# Mutating a nanobody against a RelE/ParE family toxin

The target is a bacterial type II toxin-antitoxin system RelE/ParE family toxin: MAYSVRIKRSAVKALGRIPKHDRVRIVDAIDGLAEHPHAGSSLKGGLRGLRRLRVGVYRVVYEVQDAALVILVVRVAHRGTVYRY

The starting nanobody, numbered sequentially rather than by an antibody scheme: QLQLVESGGGLVQAGGSLRLSCTASGFFLIYGWFRQGPGKEREFVASIRSQRGTTNYADSVKGRFTISRDNAKNTLYLQMNSLKSEDTAVYYCAATTTWQGSRANFLSGGSYWGKGTRVTVSS

Backbone model:
Amino acid sequence: MAYSVRIKRSAVKALGRIPKHDRVRIVDAIDGLAEHPHAGSSLKGGLRGLRRLRVGVYRVVYEVQDAALVILVVRVAHRGTVYRY
Amino acid sequence: QLQLVESGGGLVQAGGSLRLSCTASGFFLIYGWFRQGPGKEREFVASIRSQRGTTNYADSVKGRFTISRDNAKNTLYLQMNSLKSEDTAVYYCAATTTWQGSRANFLSGGSYWGKGTRVTVSS
């Protein structure tokens, strides 16, 4: 039972702006979600239905789409900015 | 605008070599090469993960083709050695942010393709 990983275009652009050393660790952590979809914590409030995975000073916000077996990464940002709009 | 542009195709004798290039206008996590020969379906050739550099190859090209990427130039390469007439095809550059396990999934949404470059291997 393997999940596909998909990263939203805006999150891919954000990854491109992150220093390479941090980006490698973030991508590795995202890859691990395919085997452990619920490794991150559930989010509440306006982000209900999403989960957060911590990678150093960065946060990965993602959705587990169980019916489609997809992990959709919707945002990657520094912990101080990940919840801003 | 996201674009993938291939170059380096041409006519080469069997046993010869060619290097294909692909420039991408945006950041992607997994890059690949596909090819389509006359009367055949498009088939996977090689892929590379842009961050770790992990590569995968179709059995038909292992040991003869090498995929690589120059991150500074945002350029993907396919070095093709020991070419055979069976390698005659239009070669396509592809990029994606979708994968399952260790394999890239270029056929699902979120994938981008170039227009192709023709490689003809004469016997």
């Amino acid at each position: 039972m393997a999940y596909s990983v998909r990263i939203k275009r805006s999150a891919v652009k954000a990854l491109g702006r992150i220093p390479k050393h941090d980006r490698v660790r973030i991508v590795d952590a995202i890859d691990g979600l395919a085997e452990h979809p619920h490794a991150g914590s559930s989010l509440k409030g306006g982000l209900r239905g999403l989960r957060r995975l911590r990678v150093g000073v960065y946060r990965v916000v993602y959705e587990v789409q169980d019916a489609a077996l997809v992990i959709l990464v919707v945002r990657v940002a520094h912990r101080g900015t990940v919840y801003r709009y | 605008q996201l674009q993938l542009v291939e170059s380096g195709g041409g006519l080469v004798q069997a046993g010869g070599s060619l290097r294909l290039s692909c420039t991408a206008s945006g950041f992607f996590l997994i890059y690949g090469w596909f090819r389509q020969g006359p009367g055949k379906e498009r088939e996977f050739v090689a892929s590379i993960r842009s961050q770790r550099g992990t590569t995968n190859y179709a059995d038909s090209v292992k040991g003869r083709f090498t995929i690589s990427r120059d991150n500074a130039k945002n350029t993907l390469y396919l070095q093709m050695n020991s070419l055979k007439s069976e390698d005659t095809a239009v070669y396509y550059c592809a990029a994606t942010t979708t994968w399952q396990g260790s394999r890239a999934n270029f056929l699902s949404g979120g994938s981008y393709w170039g227009k192709g470059t023709r490689v003809t291997v004469s016997s």

All structures and binding effects here are computed predictions, not experimental findings.

## F27W and W99E

Would F27W with W99E make the binder better?

Prediction: Probably not; it looks worse. In the starting binder, Phe27 rests against target Val12, Leu15, Gly16 and Arg23. Binder Trp99 covers target Val5, Ile7 and Ile30 and hydrogen-bonds to Asp31. The mutant cannot be placed reliably. Glutamate plausibly suits neither that hydrophobic patch nor its acidic edge, though either mutation could be responsible.

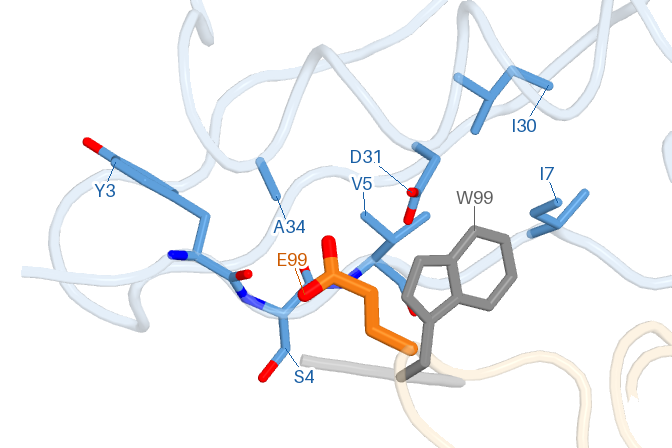
W99E laid onto the starting pose near target Val5, Ile7 and Asp31, with the old side chain gray, the new one orange and target residues blue. The close-ups each come from a single predicted structure, whose polar contacts are dashed; the text follows the consensus of the predictions, so the two can differ.

## W99K and G101A

Do W99K and G101A help the binder hold the target?

Prediction: No, it binds worse. Binder Gly101 only grazes target Tyr3 beforehand, and the mutant's position is uncertain. Lysine could complement target Asp31, but probably cannot replace the broad tryptophan ring. Alanine may also restrict the loop.

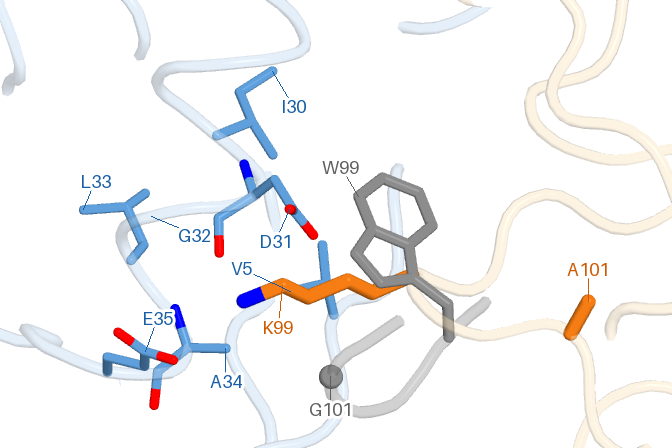
W99K and G101A laid onto the starting pose near target Val5, Ile30 and Asp31.

## Q51M and T98L

Up, down or flat: how do Q51M and T98L affect binding?

Prediction: Down. Binder Gln51 hydrogen-bonds to target Arg23, while binder Thr98 brushes target Val5 and Arg6. Both polar side chains become hydrophobic, but without a dependable model of the complex, the cause stays open.

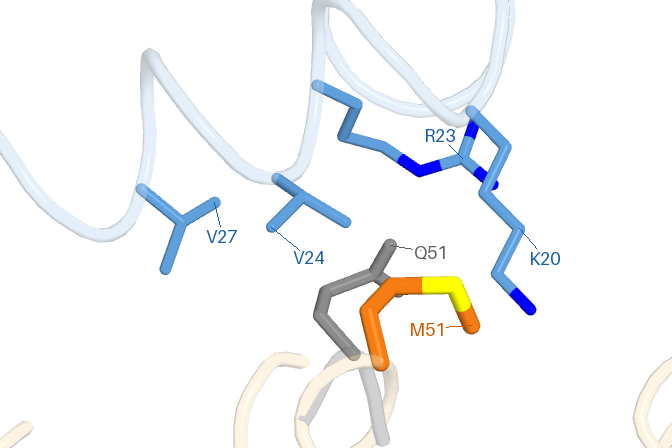
Q51M laid onto the starting pose near target Arg23, Val24 and Val27.

## Q100R

How would binding shift if the binder took on Q100R?

Prediction: It would probably strengthen greatly. Binder Gln100 hydrogen-bonds to the backbone of target Ala2, whereas arginine lies against target Ser4 and hydrogen-bonds to it. Its length and multiple hydrogen-bond donors may suit the start of this strand. The gain comes even though binder Leu29 loses its packing against target Ile7, and binder Arg49 its salt bridge to target Asp31. This mutant becomes the parent sequence.

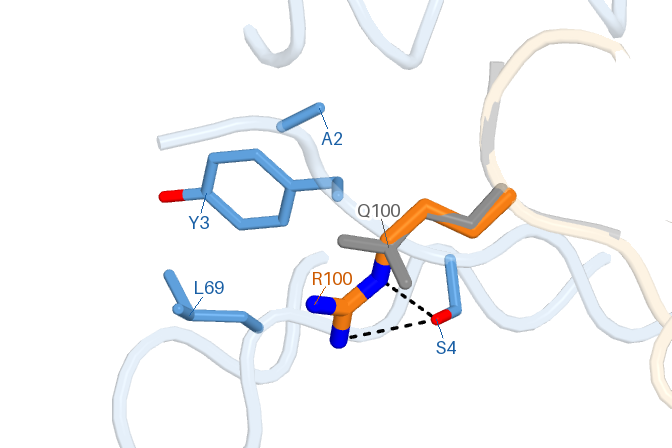
Q100R beside target Ala2, Tyr3 and Ser4.

## R52M and W99I

Would R52M with W99I improve on the parent sequence?

Prediction: Probably not; it looks worse. Methionine removes binder Arg52's salt bridge to target Asp28. Binder Ile99 keeps the backbone bond to target Val5 and the hydrophobic packing, but cannot donate tryptophan's hydrogen bond to target Asp31. Binder Arg100 leaves its packing against target Ser4 and pairs with target Glu35. Any of these changes could contribute.

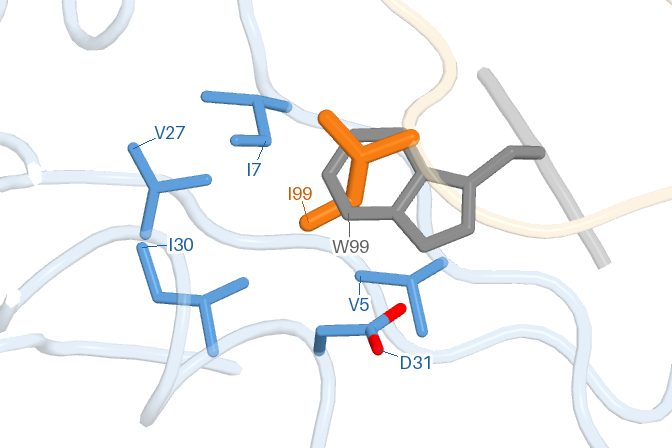
W99I among target Val5, Ile7, Ile30 and Asp31.

## F28R and G101H

Do F28R and G101H tighten binding?

Prediction: No, the mutant binds far worse. In the parent sequence, binder Phe28 skims target Arg9 and Val12, and binder Gly101 skims target Asp31. No convincing arrangement emerges for the mutant. The new arginine may repel target Arg9, or histidine may crowd the loop.

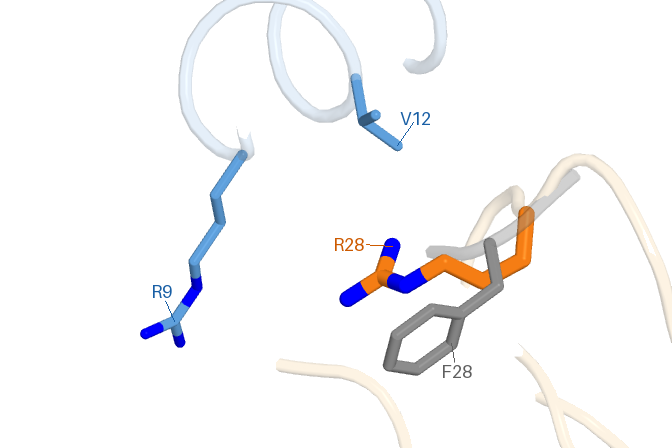
F28R near target Arg9 and Val12.

## T98S and Y112D

Does binding go up, go down or stay flat with T98S and Y112D?

Prediction: Up. Where threonine made only light contact, binder Ser98 hydrogen-bonds to the backbone of target Val5 and lies against Arg6. Binder Asp112 replaces an unengaged tyrosine and forms a salt bridge with target Arg9, although that arginine loses contacts with binder Leu2 and Phe27. Closer strand contact and complementary charge may both help. Both mutations join Q100R in the parent sequence.

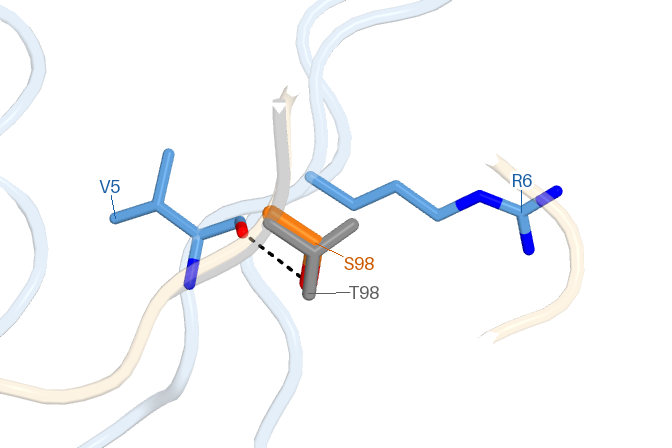
T98S alongside target Val5 and Arg6.

## S50W and Q51N

How would binding respond to S50W with Q51N?

Prediction: It would likely weaken. Binder Trp50 reaches target Arg23 and Val24, where serine had no lasting contact. Binder Asn51 trades glutamine's bond to target Arg23 for one to Asp28 and packing against Val27. Binder Leu29 and Arg49 regain their earlier contacts, while binder Arg100 slips off target Tyr3. With so much gained, the contacts do not readily explain the decline.

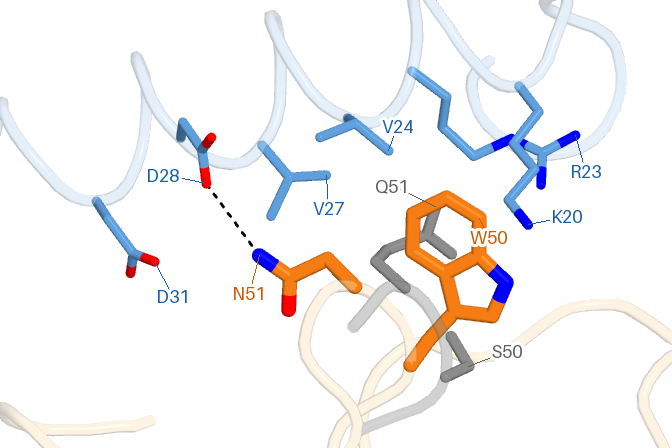
S50W and Q51N facing target Arg23, Val24, Val27 and Asp28.

## Q51N and T97L

Would Q51N with T97L make a better binder?

Prediction: Probably not; it looks unchanged. Binder Leu97 keeps the backbone pairing with target Ile7 and nestles against Ile7, Arg9 and Val12, but lacks threonine's side-chain hydrogen bond. Binder Asn51 meets target Val27 instead of Arg23. Added packing, and binder Arg49's restored salt bridge to target Asp31, may offset the lost hydrogen bonds. Neither mutation is kept.

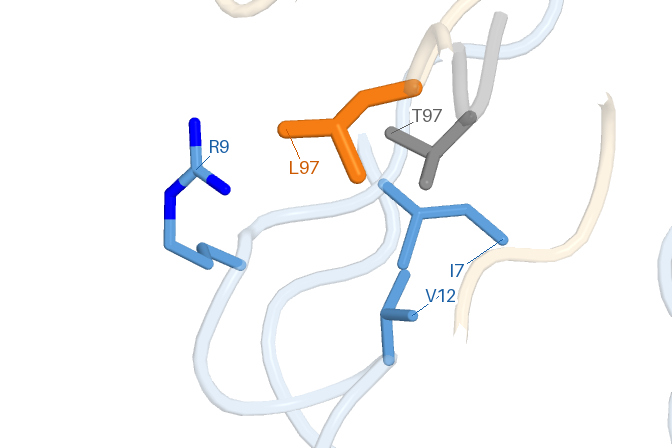
T97L against target Ile7, Arg9 and Val12.

## L29I and S111A

Do L29I and S111A improve binding?

Prediction: No, the mutant binds worse. Binder Leu29 lightly touches target Ile7, Leu15 and Val27, and isoleucine settles more firmly against Ile7. Binder position 111 has no steady contact either way. Binder Arg100 loses its packing with target Tyr3, but that also happens in the preceding mutant without a net cost, so the cause is unclear.

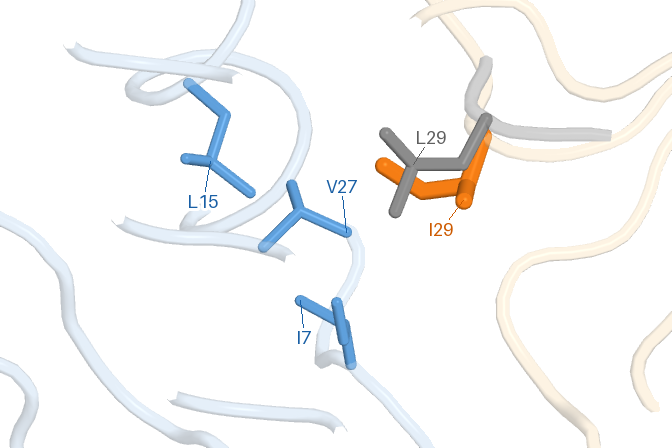
L29I near target Ile7, Leu15 and Val27.

## T97L and S102G

Up, down or flat: where do T97L and S102G take binding?

Prediction: Down. Binder Leu97 contacts target Arg9 and Val12 but again gives up the hydroxyl's bond to the backbone of target Ile7. Binder position 102 stays unengaged, though glycine could loosen the loop. Since T97L is tolerated alongside Q51N, its accompanying mutation seems to matter.

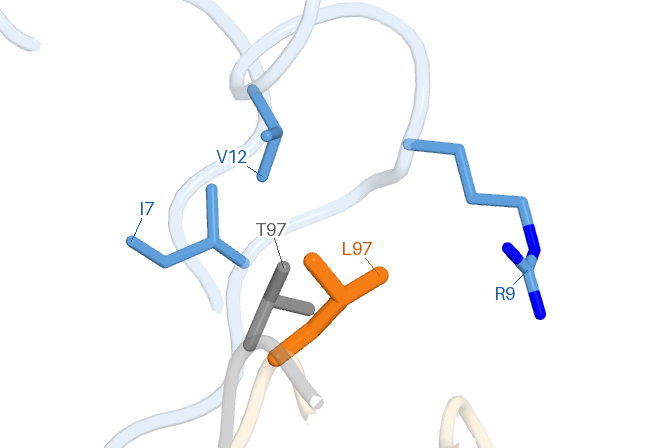
T97L beside target Ile7, Arg9 and Val12.

## Q51N

How would binding shift with Q51N alone?

Prediction: It would probably not shift. The shorter amide exchanges glutamine's contacts with target Arg23 for packing against Val27, and binder Leu29 closes onto target Ile7 and Leu15. The hydrogen bond to Arg23 thus appears replaceable. This also points to S50W as the likely liability in its earlier pairing with Q51N. The parent sequence keeps Gln51.

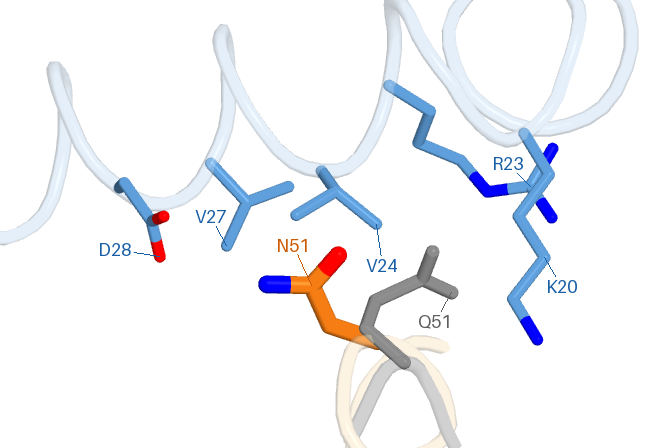
Q51N near target Arg23, Val24 and Val27.

## L29Y and G109M

Would L29Y with G109M improve the binder?

Prediction: Probably not; it looks far worse. Binder Leu29 borders the hydrophobic target residues Ile7, Leu15 and Val27, and binder Gly109 grazes target Arg6. Both replacements add bulk where room may be limited, but the mutant's placement is too uncertain to confirm crowding.

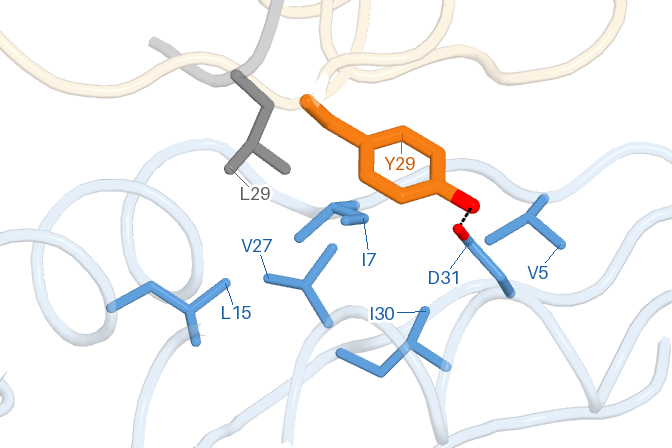
L29Y among target Ile7, Leu15 and Val27.

## R100M

Does R100M give a better hold on the target?

Prediction: No, it binds worse. In the current parent sequence, binder Arg100 hydrogen-bonds to the backbone of target Ala2 and lies along Tyr3 and Ser4. Methionine retains only the Ser4 packing. With glutamine also faring worse here, the position seems to reward arginine's combination of reach and a charged, hydrogen-bonding tip.

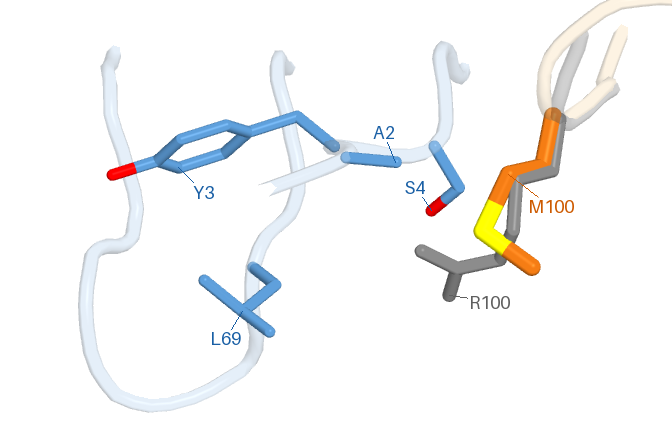
R100M beside target Ala2, Tyr3 and Ser4.

## Q51N and R100P

Is binding up, down or flat after Q51N and R100P?

Prediction: Down, by a large margin. The mutant finds no reliable seat on the target. Because Q51N alone changes little, R100P is the likely cause. Proline removes the arginine that reaches target Ala2, Tyr3 and Ser4, and its ring may distort the neighboring binder strand.

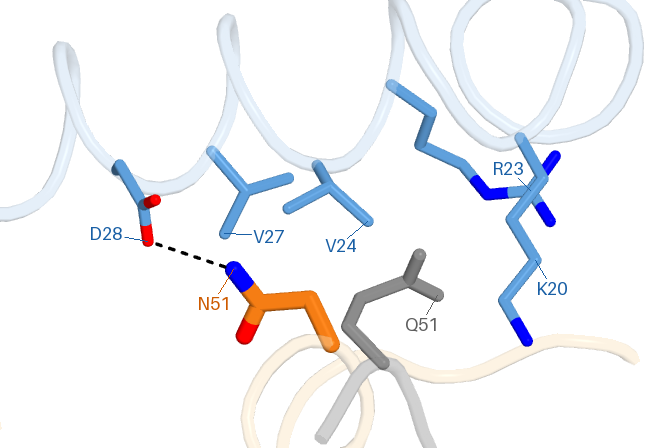
Q51N facing target Arg23, Val27 and Asp28.

## F27L and R100T

What would happen to binding with F27L and R100T?

Prediction: It would likely weaken sharply. Leucine offers less surface than binder Phe27 spreads over target Val12, Leu15, Gly16 and Arg23, and threonine lacks binder Arg100's reach and charge. Either loss could matter, and the modelled complex is too doubtful to show new contacts.

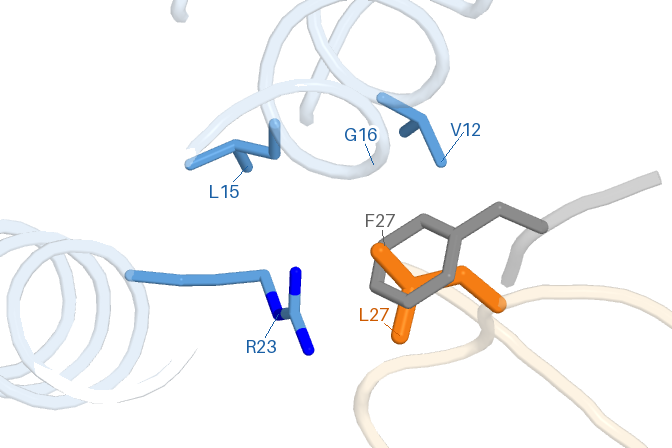
F27L near target Val12, Leu15, Gly16 and Arg23.

## F27M and G110A

Would F27M with G110A make the binder better?

Prediction: Probably not; it looks much worse. No trustworthy binding geometry emerges. Flexible methionine may cover the target helix less well than binder Phe27's flat ring. Binder Gly110 passes close to target Arg6 and Arg9, where even alanine's methyl group might interfere. The two effects cannot be separated.

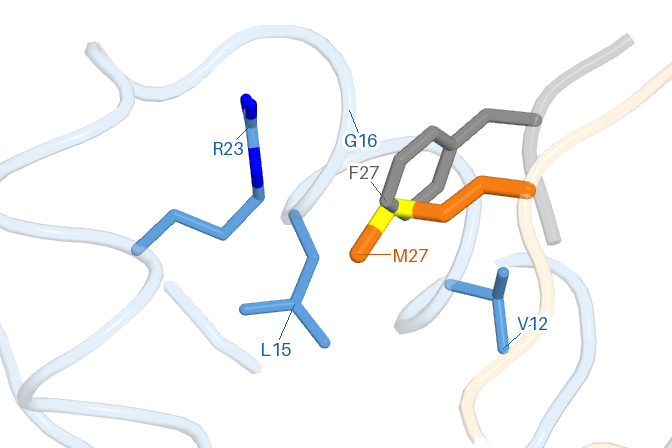
F27M beside target Val12, Leu15, Gly16 and Arg23.

## Y31M and Q51N

Do Y31M and Q51N strengthen binding?

Prediction: Yes, binding goes up. Binder Asn51 lies against target Val24 and Val27 in place of Arg23, and binder Leu29 gains packing with target Ile7 and Val12. Since Q51N alone is neutral, Y31M appears to make the difference, by itself or in combination. Neither tyrosine nor methionine at binder position 31 steadily touches the target, so the effect is presumably indirect, perhaps through the seating of nearby loops. Both mutations are kept.

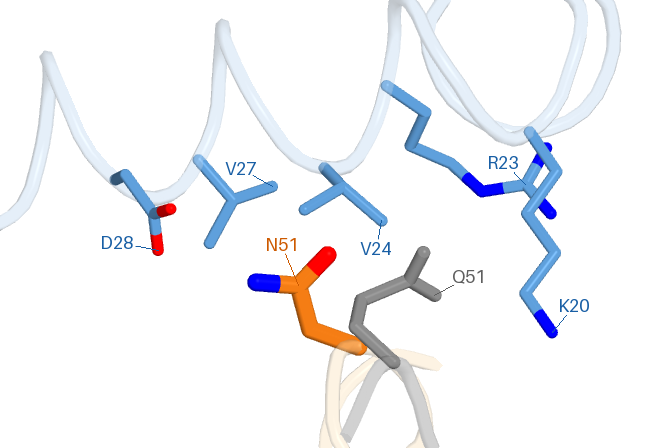
Q51N alongside target Arg23, Val24 and Val27.

## Y31M, Q51N, T98S, Q100R and Y112D together

The best design overall carries these five mutations: QLQLVESGGGLVQAGGSLRLSCTASGFFLIMGWFRQGPGKEREFVASIRSNRGTTNYADSVKGRFTISRDNAKNTLYLQMNSLKSEDTAVYYCAATTSWRGSRANFLSGGSDWGKGTRVTVSS

It is predicted to be far better than the starting nanobody, with moderate confidence in the modelled interface.

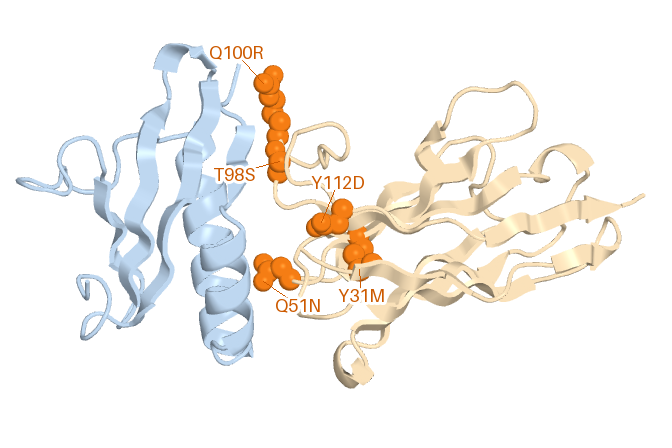
The final complex, with the target pale blue, the binder pale orange and the side chains that differ from the start as orange spheres.

## What this target wants from a binder

The predictions favor a binder strand that pairs with the target's, joining the backbones of binder Thr97 and Trp99 to target Ile7 and Val5. Binder Trp99 adds a hydrophobic ring that also donates a hydrogen bond to target Asp31, and small, polar Ser98 fits between the two anchors. Arginine at binder position 100, beside target Ser4, is the best-supported choice because single mutations isolate it.

Against the target helices, the favored design places aromatic Phe27 and aliphatic Leu29 on target Val12 and Leu15. Binder Asn51 meets target Val24 and Val27, with a predicted benefit only when accompanied by binder Met31. Opposite charges pair binder Arg52 with target Asp28 and binder Asp112 with target Arg9.

The predictions argue against replacing binder Arg100, especially with proline, and against tryptophan at binder position 50. More tentatively, since these mutations come only in pairs, they disfavor replacing binder Phe27 or Trp99, removing Arg52's charge, putting arginine at 28 or isoleucine or tyrosine at 29, and enlarging Gly101, Gly109 or Gly110.